Substitutions in an antibody Fv against a JAB domain-containing protein

The target is a JAB domain-containing protein from Metallosphaera: MVHIKEKCGIIWNNRLIEIKNISSGSHDFLMDPEQFYRYIDGIQAIVHSHTELCSPSEEDLENMKVWRIPWIIASKSCIAAYLVTDVGVTQISIDPLFLEELKDFVMHLP

The starting Fv, numbered sequentially along each chain, is: VH: EVQLVESGAEVVKPGASVKMSCKASGYTSTGSYIHWIKQTPGQGLEWIGAIFPAIGKTSYTQKFKVKATLTSDKSSSTAYMQLSSLTSEDSAVYFCARTPPGNPNDLGYWGQGTSVTVSS VL: DIVMTQSPASLTVSLGQRATISCRASKSLKSVVGTNLHWYQQRPGQPPKLLIYLASILESGVPARFNGSGSGTDFTLNIHPVEEEDAATYYCQHFYNGIITFGSGTKLEIK

Predicted starting complex, target first:
Amino acid sequence: MVHIKEKCGIIWNNRLIEIKNISSGSHDFLMDPEQFYRYIDGIQAIVHSHTELCSPSEEDLENMKVWRIPWIIASKSCIAAYLVTDVGVTQISIDPLFLEELKDFVMHLP
Amino acid sequence: EVQLVESGAEVVKPGASVKMSCKASGYTSTGSYIHWIKQTPGQGLEWIGAIFPAIGKTSYTQKFKVKATLTSDKSSSTAYMQLSSLTSEDSAVYFCARTPPGNPNDLGYWGQGTSVTVSS
Amino acid sequence: DIVMTQSPASLTVSLGQRATISCRASKSLKSVVGTNLHWYQQRPGQPPKLLIYLASILESGVPARFNGSGSGTDFTLNIHPVEEEDAATYYCQHFYNGIITFGSGTKLEIK
């Protein structure tokens, strides 16, 4: 079976920007820091793909503790957004105007 | 616990320059902006600008582009602001503030403030 | 450029009552997720302290009597019941494209 990396990106000034995933693993991602820091002055959310489920993995939960901004997880079947608060991880709403762009992000995943 | 410790109060003469510092201690990273905010007595908060130490990227309001210079030293986790050509209008408390890594949007950590008094 | 206007500039509230503070933006603050509108409390002689981020989410350690609401251009900070320690100046704040904008501030006094 072909090993497919997760796609990742950011929401920058209300636009989805795909960032190169430089991870060597199959179920994690590591954004290219040169690309990421180019957009740091307008970042609104982190985005990455899953193959099926849009719930956070254990690794996602650990990263959300470090990256206190909204986190969007998208697959062909679902899209969900999360934020870490003092009561835990909370699911938050996505502006419907941007759902089509997020669907396009995952449209070509296997 | 993350702390931002600012340099001490300054009393300076008109026309001089002052350079203040903001040092992070505890667990912190260079992946966040360091912001500088001016507050004069009886007035609100006025954003001066910010620096992103990892790449040295700076941003300023128009009002402060000439007045303020932001720098940083990554090895000491210290950000600096220099104010030039001081006048009595520059007498204020100057705060540094920062966000958690990857979040430039809110100011979760604040220094105690550096008081600058410009007197003849 | 976005202008942030707070009202009232000052209010006095009896202990135990409700304080309502408004912040109006000159343009909509909506983003893909949440709203980049934040609230700060500054007690006399202290630096500002983050109370609420993304319009409605309480910062860790902030009491539940603080409540942020609103969307688009109109935002509200409510404090109920007001306690003596709430005497402070409150600021809203927006961030966009490397620029921070603070509201004009609202001073809350307790009688």

All structures and effects on binding here are computed, and none has been checked by experiment.

The first design combines VH I55Y, VH P104A and VL G34V. In the starting Fv, VH Ile55 lies against target Tyr37, VH Pro104 meets target Ile43, and VL Gly34 has no steady partner. The combination is predicted to weaken binding, so the start remains the running best. No reliable pose emerges, and the loss cannot be assigned to any one substitution.

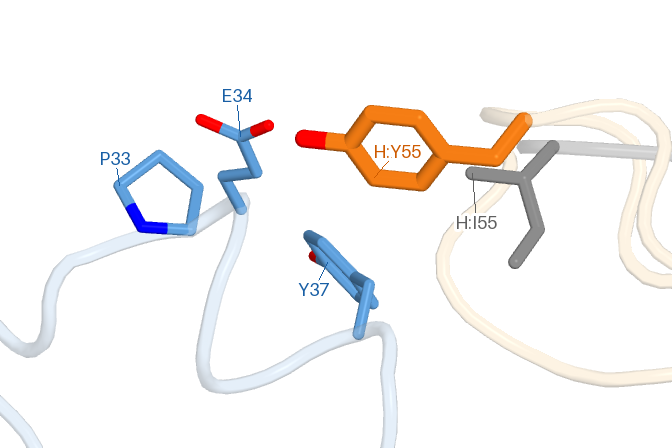
VH I55Y is shown near target Pro33, Glu34 and Tyr37, with the old side chain gray, the new one orange and target residues blue. Only one of the repeated predictions is pictured each time, with dashes for its possible hydrogen bonds; a bond that most other predictions lack is treated as absent in the text.

Next, VH G102F replaces a CDR-H3 glycine that only grazes target Ile40, Ile43, Trp67 and Ile69. It is predicted to be tolerated, without a gain, and is not kept. The ring settles against target Phe36, Tyr37, Ile40 and Trp67, a sensible hydrophobic match, so the contacts do not explain the lack of benefit.

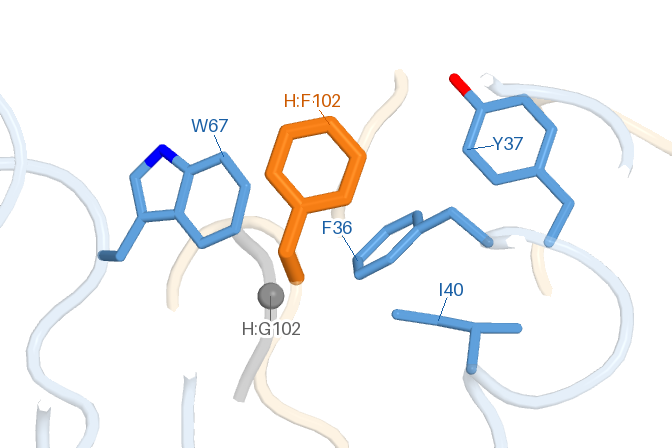
VH G102F is shown with target Phe36, Tyr37, Ile40 and Trp67.

VH F52G removes a CDR-H2 ring that rests on target Tyr37 and Ile40. This is predicted to be severely damaging, and it is dropped. The Fv can no longer be placed with confidence. Glycine probably leaves this hydrophobic face of the target helix uncovered, and may loosen the loop as well.

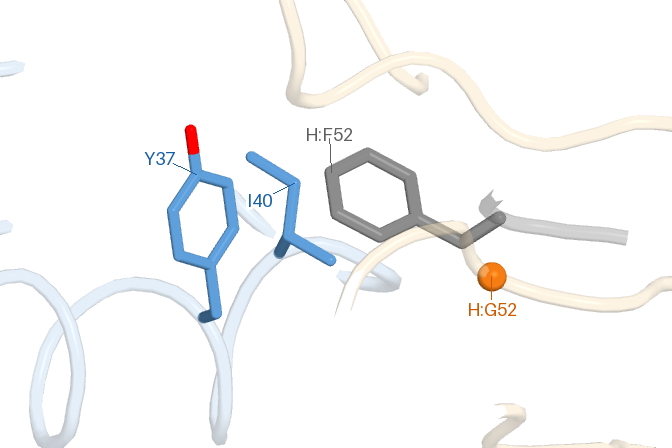
VH F52G is shown beside target Tyr37 and Ile40.

In CDR-L3, VL Y96R exchanges a tyrosine that leans on target Asn13. Predicted binding is essentially unchanged, and the tyrosine stays. Arginine scarcely reaches that asparagine, which suggests the aromatic contact contributes little.

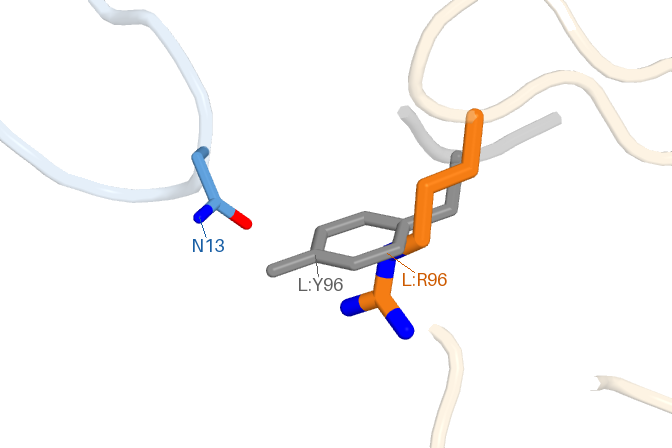
VL Y96R is shown with target Asn13.

VH P101L alters a proline in slight contact with target Val66 and Trp67. The substitution is predicted to be neutral and is not carried forward. Leucine makes firmer contact with target Val66, but VL Ile57 loses target Leu83 and Thr85, so gain and loss may cancel.

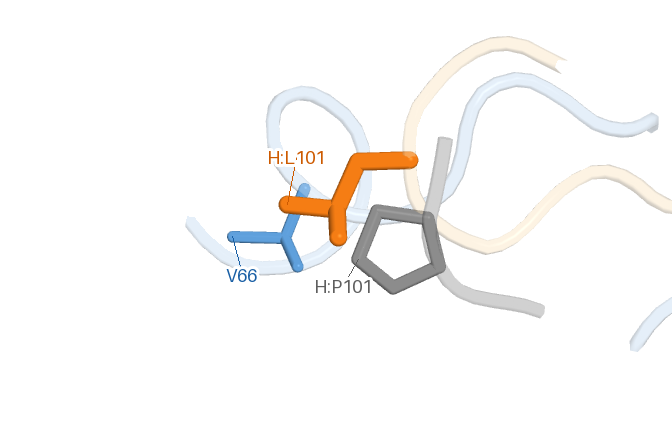
VH P101L is shown next to target Val66.

The next design joins VH G102D, VL G34S and VL L54T. VH Gly102 skims target Ile40, Ile43, Trp67 and Ile69, VL Gly34 has no consistent contact, and VL Leu54 covers target Pro70 and Leu83. Together they are predicted to weaken binding greatly, and the start is retained. There is no trustworthy pose to inspect. A carboxylate would be costly to bury in that hydrophobic patch, and threonine offers less nonpolar surface than leucine, but neither explanation is isolated.

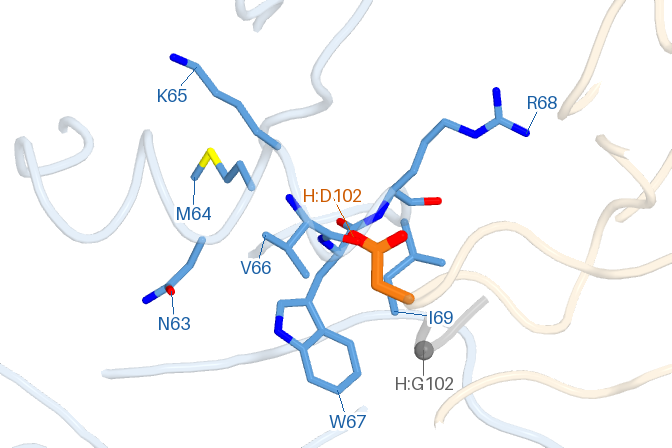
VH G102D is laid onto the earlier design's pose, near target residues Asn63 through Ile69.

VL N36H changes a CDR-L1 asparagine that just brushes target Gln44. It is predicted to be advantageous, and this design becomes the running best. Histidine lies against target Gln44 and hydrogen bonds to its backbone, while VH Pro104 gives up target Ile43. The larger polar ring seems to span a gap that asparagine leaves open.

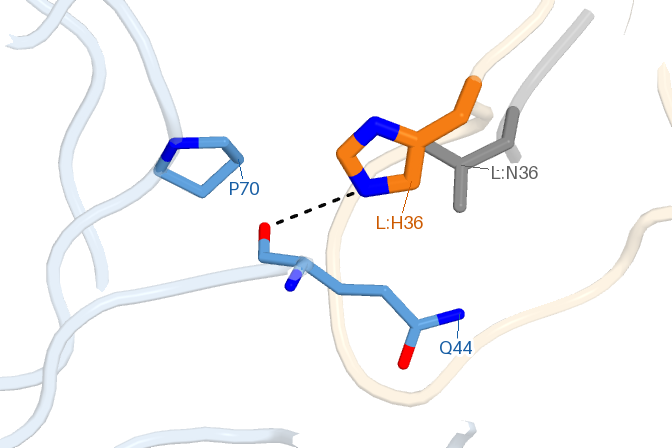
VL N36H is shown with target Gln44 and Pro70.

On that background come VH Y33F, VH G102F and VL L54F. VH Tyr33 contacts target Ile40 and Asp41, VH Gly102 lightly touches the patch around target Phe36 and Trp67, and VL Leu54 sits on target Pro70 and Leu83. The set is predicted to strengthen binding, and all three enter the running best.

VH Phe33 and VL Phe54 keep their predecessors' partners, and VH Phe102 engages target Phe36, Tyr37, Ile40 and Trp67. Elsewhere, VH Lys57 closes on target Asp41 and VH Pro104 regains target Ile43, although VL His36 loses its backbone hydrogen bond. Fuller hydrophobic burial is a plausible cause. Since VH G102F alone is neutral in the starting Fv, the benefit could come from the other substitutions or from their combination.

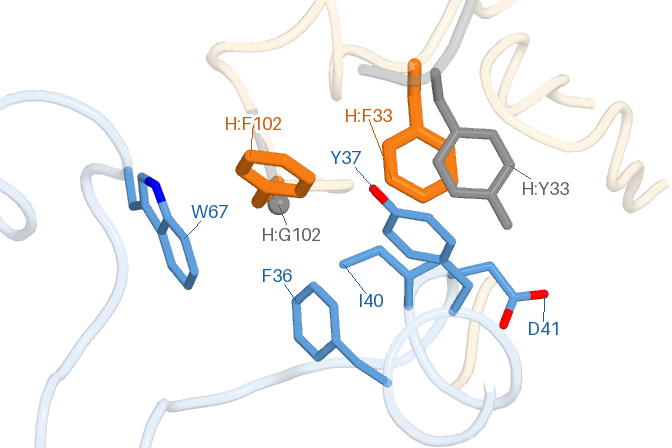
VH G102F and VH Y33F are shown with target Phe36, Tyr37, Ile40, Asp41 and Trp67.

VL G98K adds a side chain to a glycine that shares a backbone-to-backbone hydrogen bond with target Asp41. The change is predicted to be damaging and is discarded. Lysine lies along target Ile40 and Asp41, but the hydrogen bond is gone. The VH contacts also shift: VH Phe33 trades target Asp41 for Phe36 and Tyr37, VH Phe52 trades target Ile40 for Pro33, and VH Lys57 loses a bond to the backbone of target Arg38. Making room for lysine may displace the Fv along the helix.

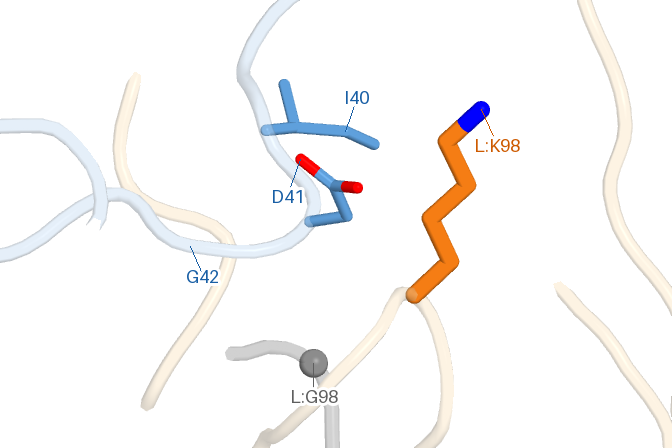
VL G98K is shown with target Ile40, Asp41 and Gly42.

VH A54P replaces a CDR-H2 alanine that has no regular contact with the target. Proline is predicted to be tolerated, leaving the running best as it is. It reaches target Tyr37, perhaps to little effect because neighboring VH residues already cover that ring.

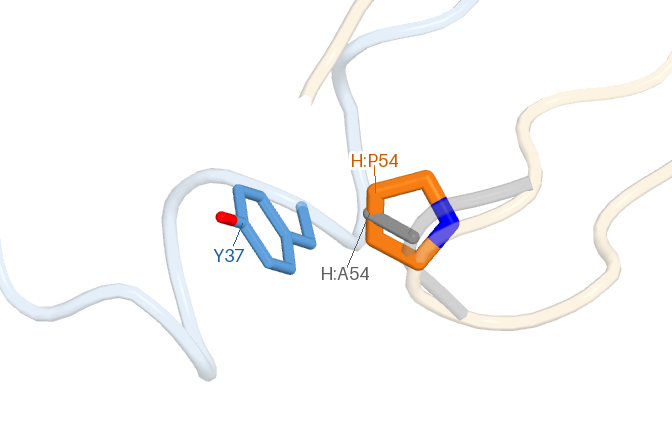
VH A54P is shown beside target Tyr37.

VL L58N swaps a CDR-L2 leucine in glancing contact with target Asp86. No appreciable change in binding is predicted, and leucine remains. Asparagine finds no steady partner, consistent with a peripheral position.

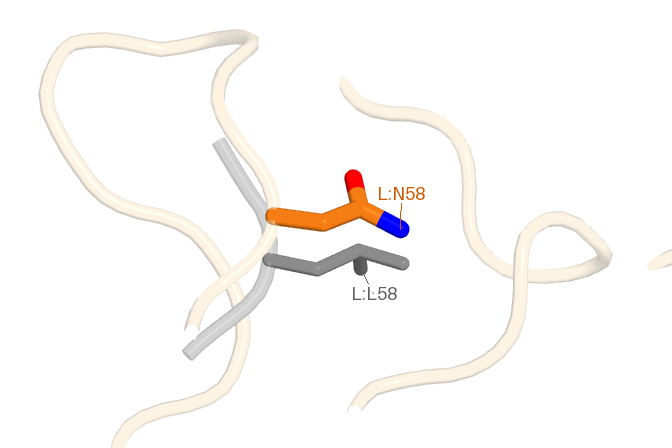
VL L58N is shown with no target residue close enough to draw.

VH D106L takes away an aspartate that forms a salt bridge with target Arg68. This substitution is predicted to strengthen binding and joins the running best. Leucine now rests against the arginine, VL His36 recovers its bond to the backbone of target Gln44, and VL Ser60 gains a hydrogen bond to target Asp86. VL Glu59 also pairs with target Arg68, so a second acid may be worth less than nonpolar cover for that long side chain.

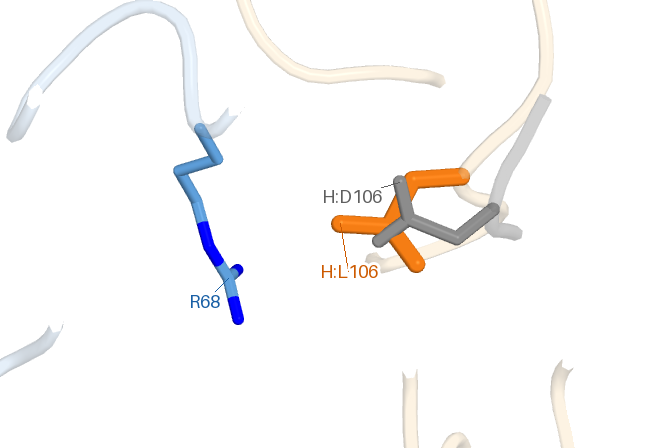
VH D106L is shown with target Arg68.

Another design brings together VH G31D, VH T99S and VL G98K. Neither VH residue has a steady contact, and VL Gly98 now only grazes target Asp41 and Gly42. The trio is predicted to be neutral and is not adopted. Both VH positions stay out of contact, lysine meets target Asp41, and VL Asn97 loses its backbone hydrogen bond to target Asn13, possibly an even trade.

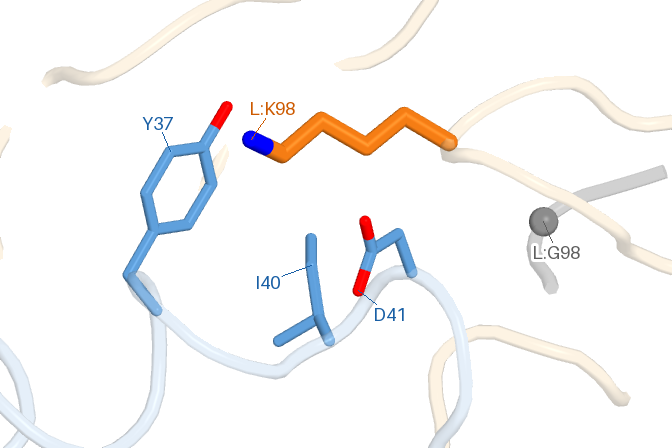
VL G98K is shown with target Tyr37, Ile40 and Asp41.

VL G98K is then made alone, at the same glycine lying loosely by target Asp41 and Gly42. Here it is predicted to be tolerated, though it is not kept. Lysine again contacts target Asp41, while VL Asn97 lets go of target Asn13. The contrast with the earlier penalty may arise because glycine in this background has no backbone hydrogen bond to forfeit.

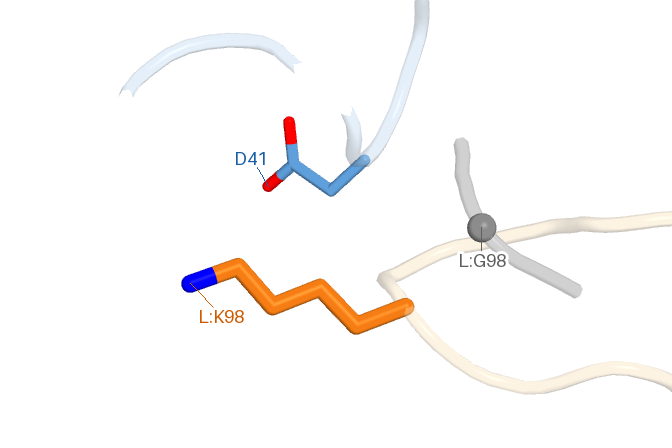
VL G98K is shown next to target Asp41.

VH N105S shortens an asparagine that bonds to the backbone of target Ile43 in the starting Fv but has no steady contact in the running best. Predicted binding stays level, and asparagine is retained. Serine is also out of contact, so the position seems undemanding by now, although VL Asn97 loses its backbone bond to target Asn13.

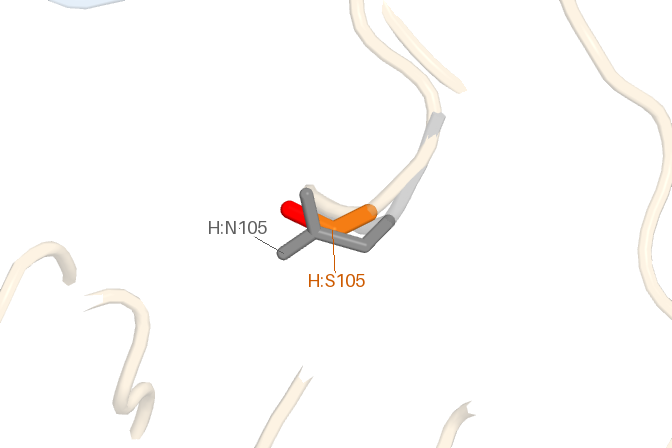
VH N105S is shown with no target residue within drawing distance.

VL V33L enlarges a CDR-L1 valine nestled among target Pro70, Ile72 and Ile92. It is predicted to weaken binding sharply, so valine stays. Leucine keeps target Ile72 and reaches Ile94, but loses Pro70 and Ile92. As both side chains are hydrophobic, the likely issue is shape, with this site suiting the compact, beta-branched valine.

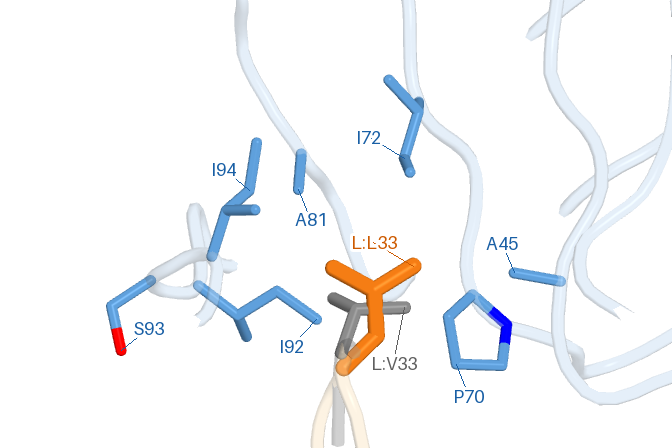
VL V33L is shown among target residues including Pro70, Ile72, Ile92 and Ile94.

VL E59G removes the glutamate that forms a salt bridge with target Arg68. The substitution is predicted to be damaging and is set aside. Glycine makes no steady contact, and CDR-H3 rearranges: VH Pro101 moves from target Val66 to Arg68, VH Phe102 loses target Ile40, and VH Asn103 loses its bond to the backbone of target Trp67. New hydrogen bonds from VH Lys57 and VH Pro101 to the target backbone apparently cannot replace the arginine's remaining charge partner.

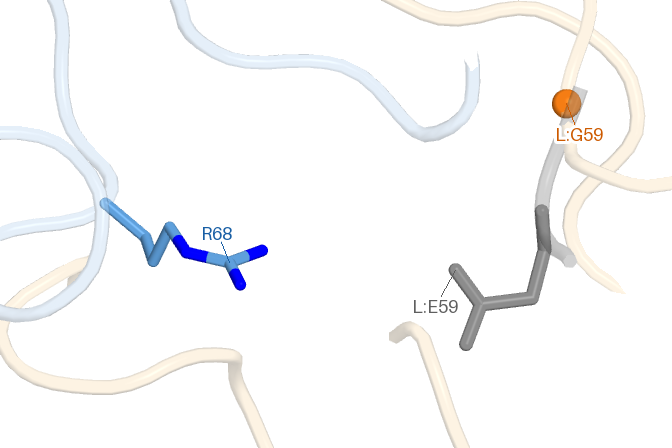
VL E59G is shown with target Arg68.

The best design overall carries VH Y33F, G102F and D106L with VL N36H and L54F. Its interface is modeled with confidence, and it is predicted to bind far more strongly than the start: VH: EVQLVESGAEVVKPGASVKMSCKASGYTSTGSFIHWIKQTPGQGLEWIGAIFPAIGKTSYTQKFKVKATLTSDKSSSTAYMQLSSLTSEDSAVYFCARTPPFNPNLLGYWGQGTSVTVSS VL: DIVMTQSPASLTVSLGQRATISCRASKSLKSVVGTHLHWYQQRPGQPPKLLIYFASILESGVPARFNGSGSGTDFTLNIHPVEEEDAATYYCQHFYNGIITFGSGTKLEIK

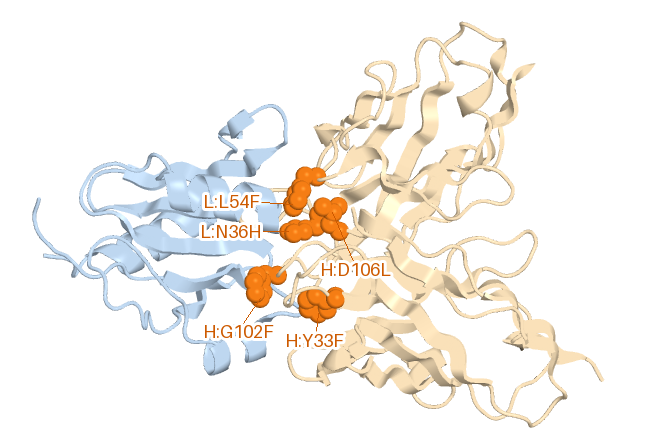
The whole final complex is shown with the target pale blue, the Fv pale orange and the side chains that differ from the start as orange spheres.

The predictions favor aromatic cover for the target helix bearing Phe36, Tyr37 and Ile40. The clearest case is VH Phe52. Its neighbors VH Phe33 and VH Phe102, along with VL Phe54 on target Pro70 and Leu83, are favored only as a group. Target Arg68 appears best served by one acid, VL Glu59, and one nonpolar neighbor, VH Leu106. In CDR-L1, the models prefer compact VL Val33 against target Pro70, Ile72 and Ile92, and the hydrogen-bonding ring of VL His36 at target Gln44.

They disfavor stripping the side chain from VH Phe52 or VL Glu59, lengthening VL Val33 to leucine, and putting lysine at VL Gly98 while its backbone bonds to target Asp41. More tentatively, they argue against polar replacements at VH 102 and VL 54, which face hydrophobic surfaces. The substitutions tried at VH 54, 101 and 105 and at VL 58 and 96 make little predicted difference, even where they add a contact.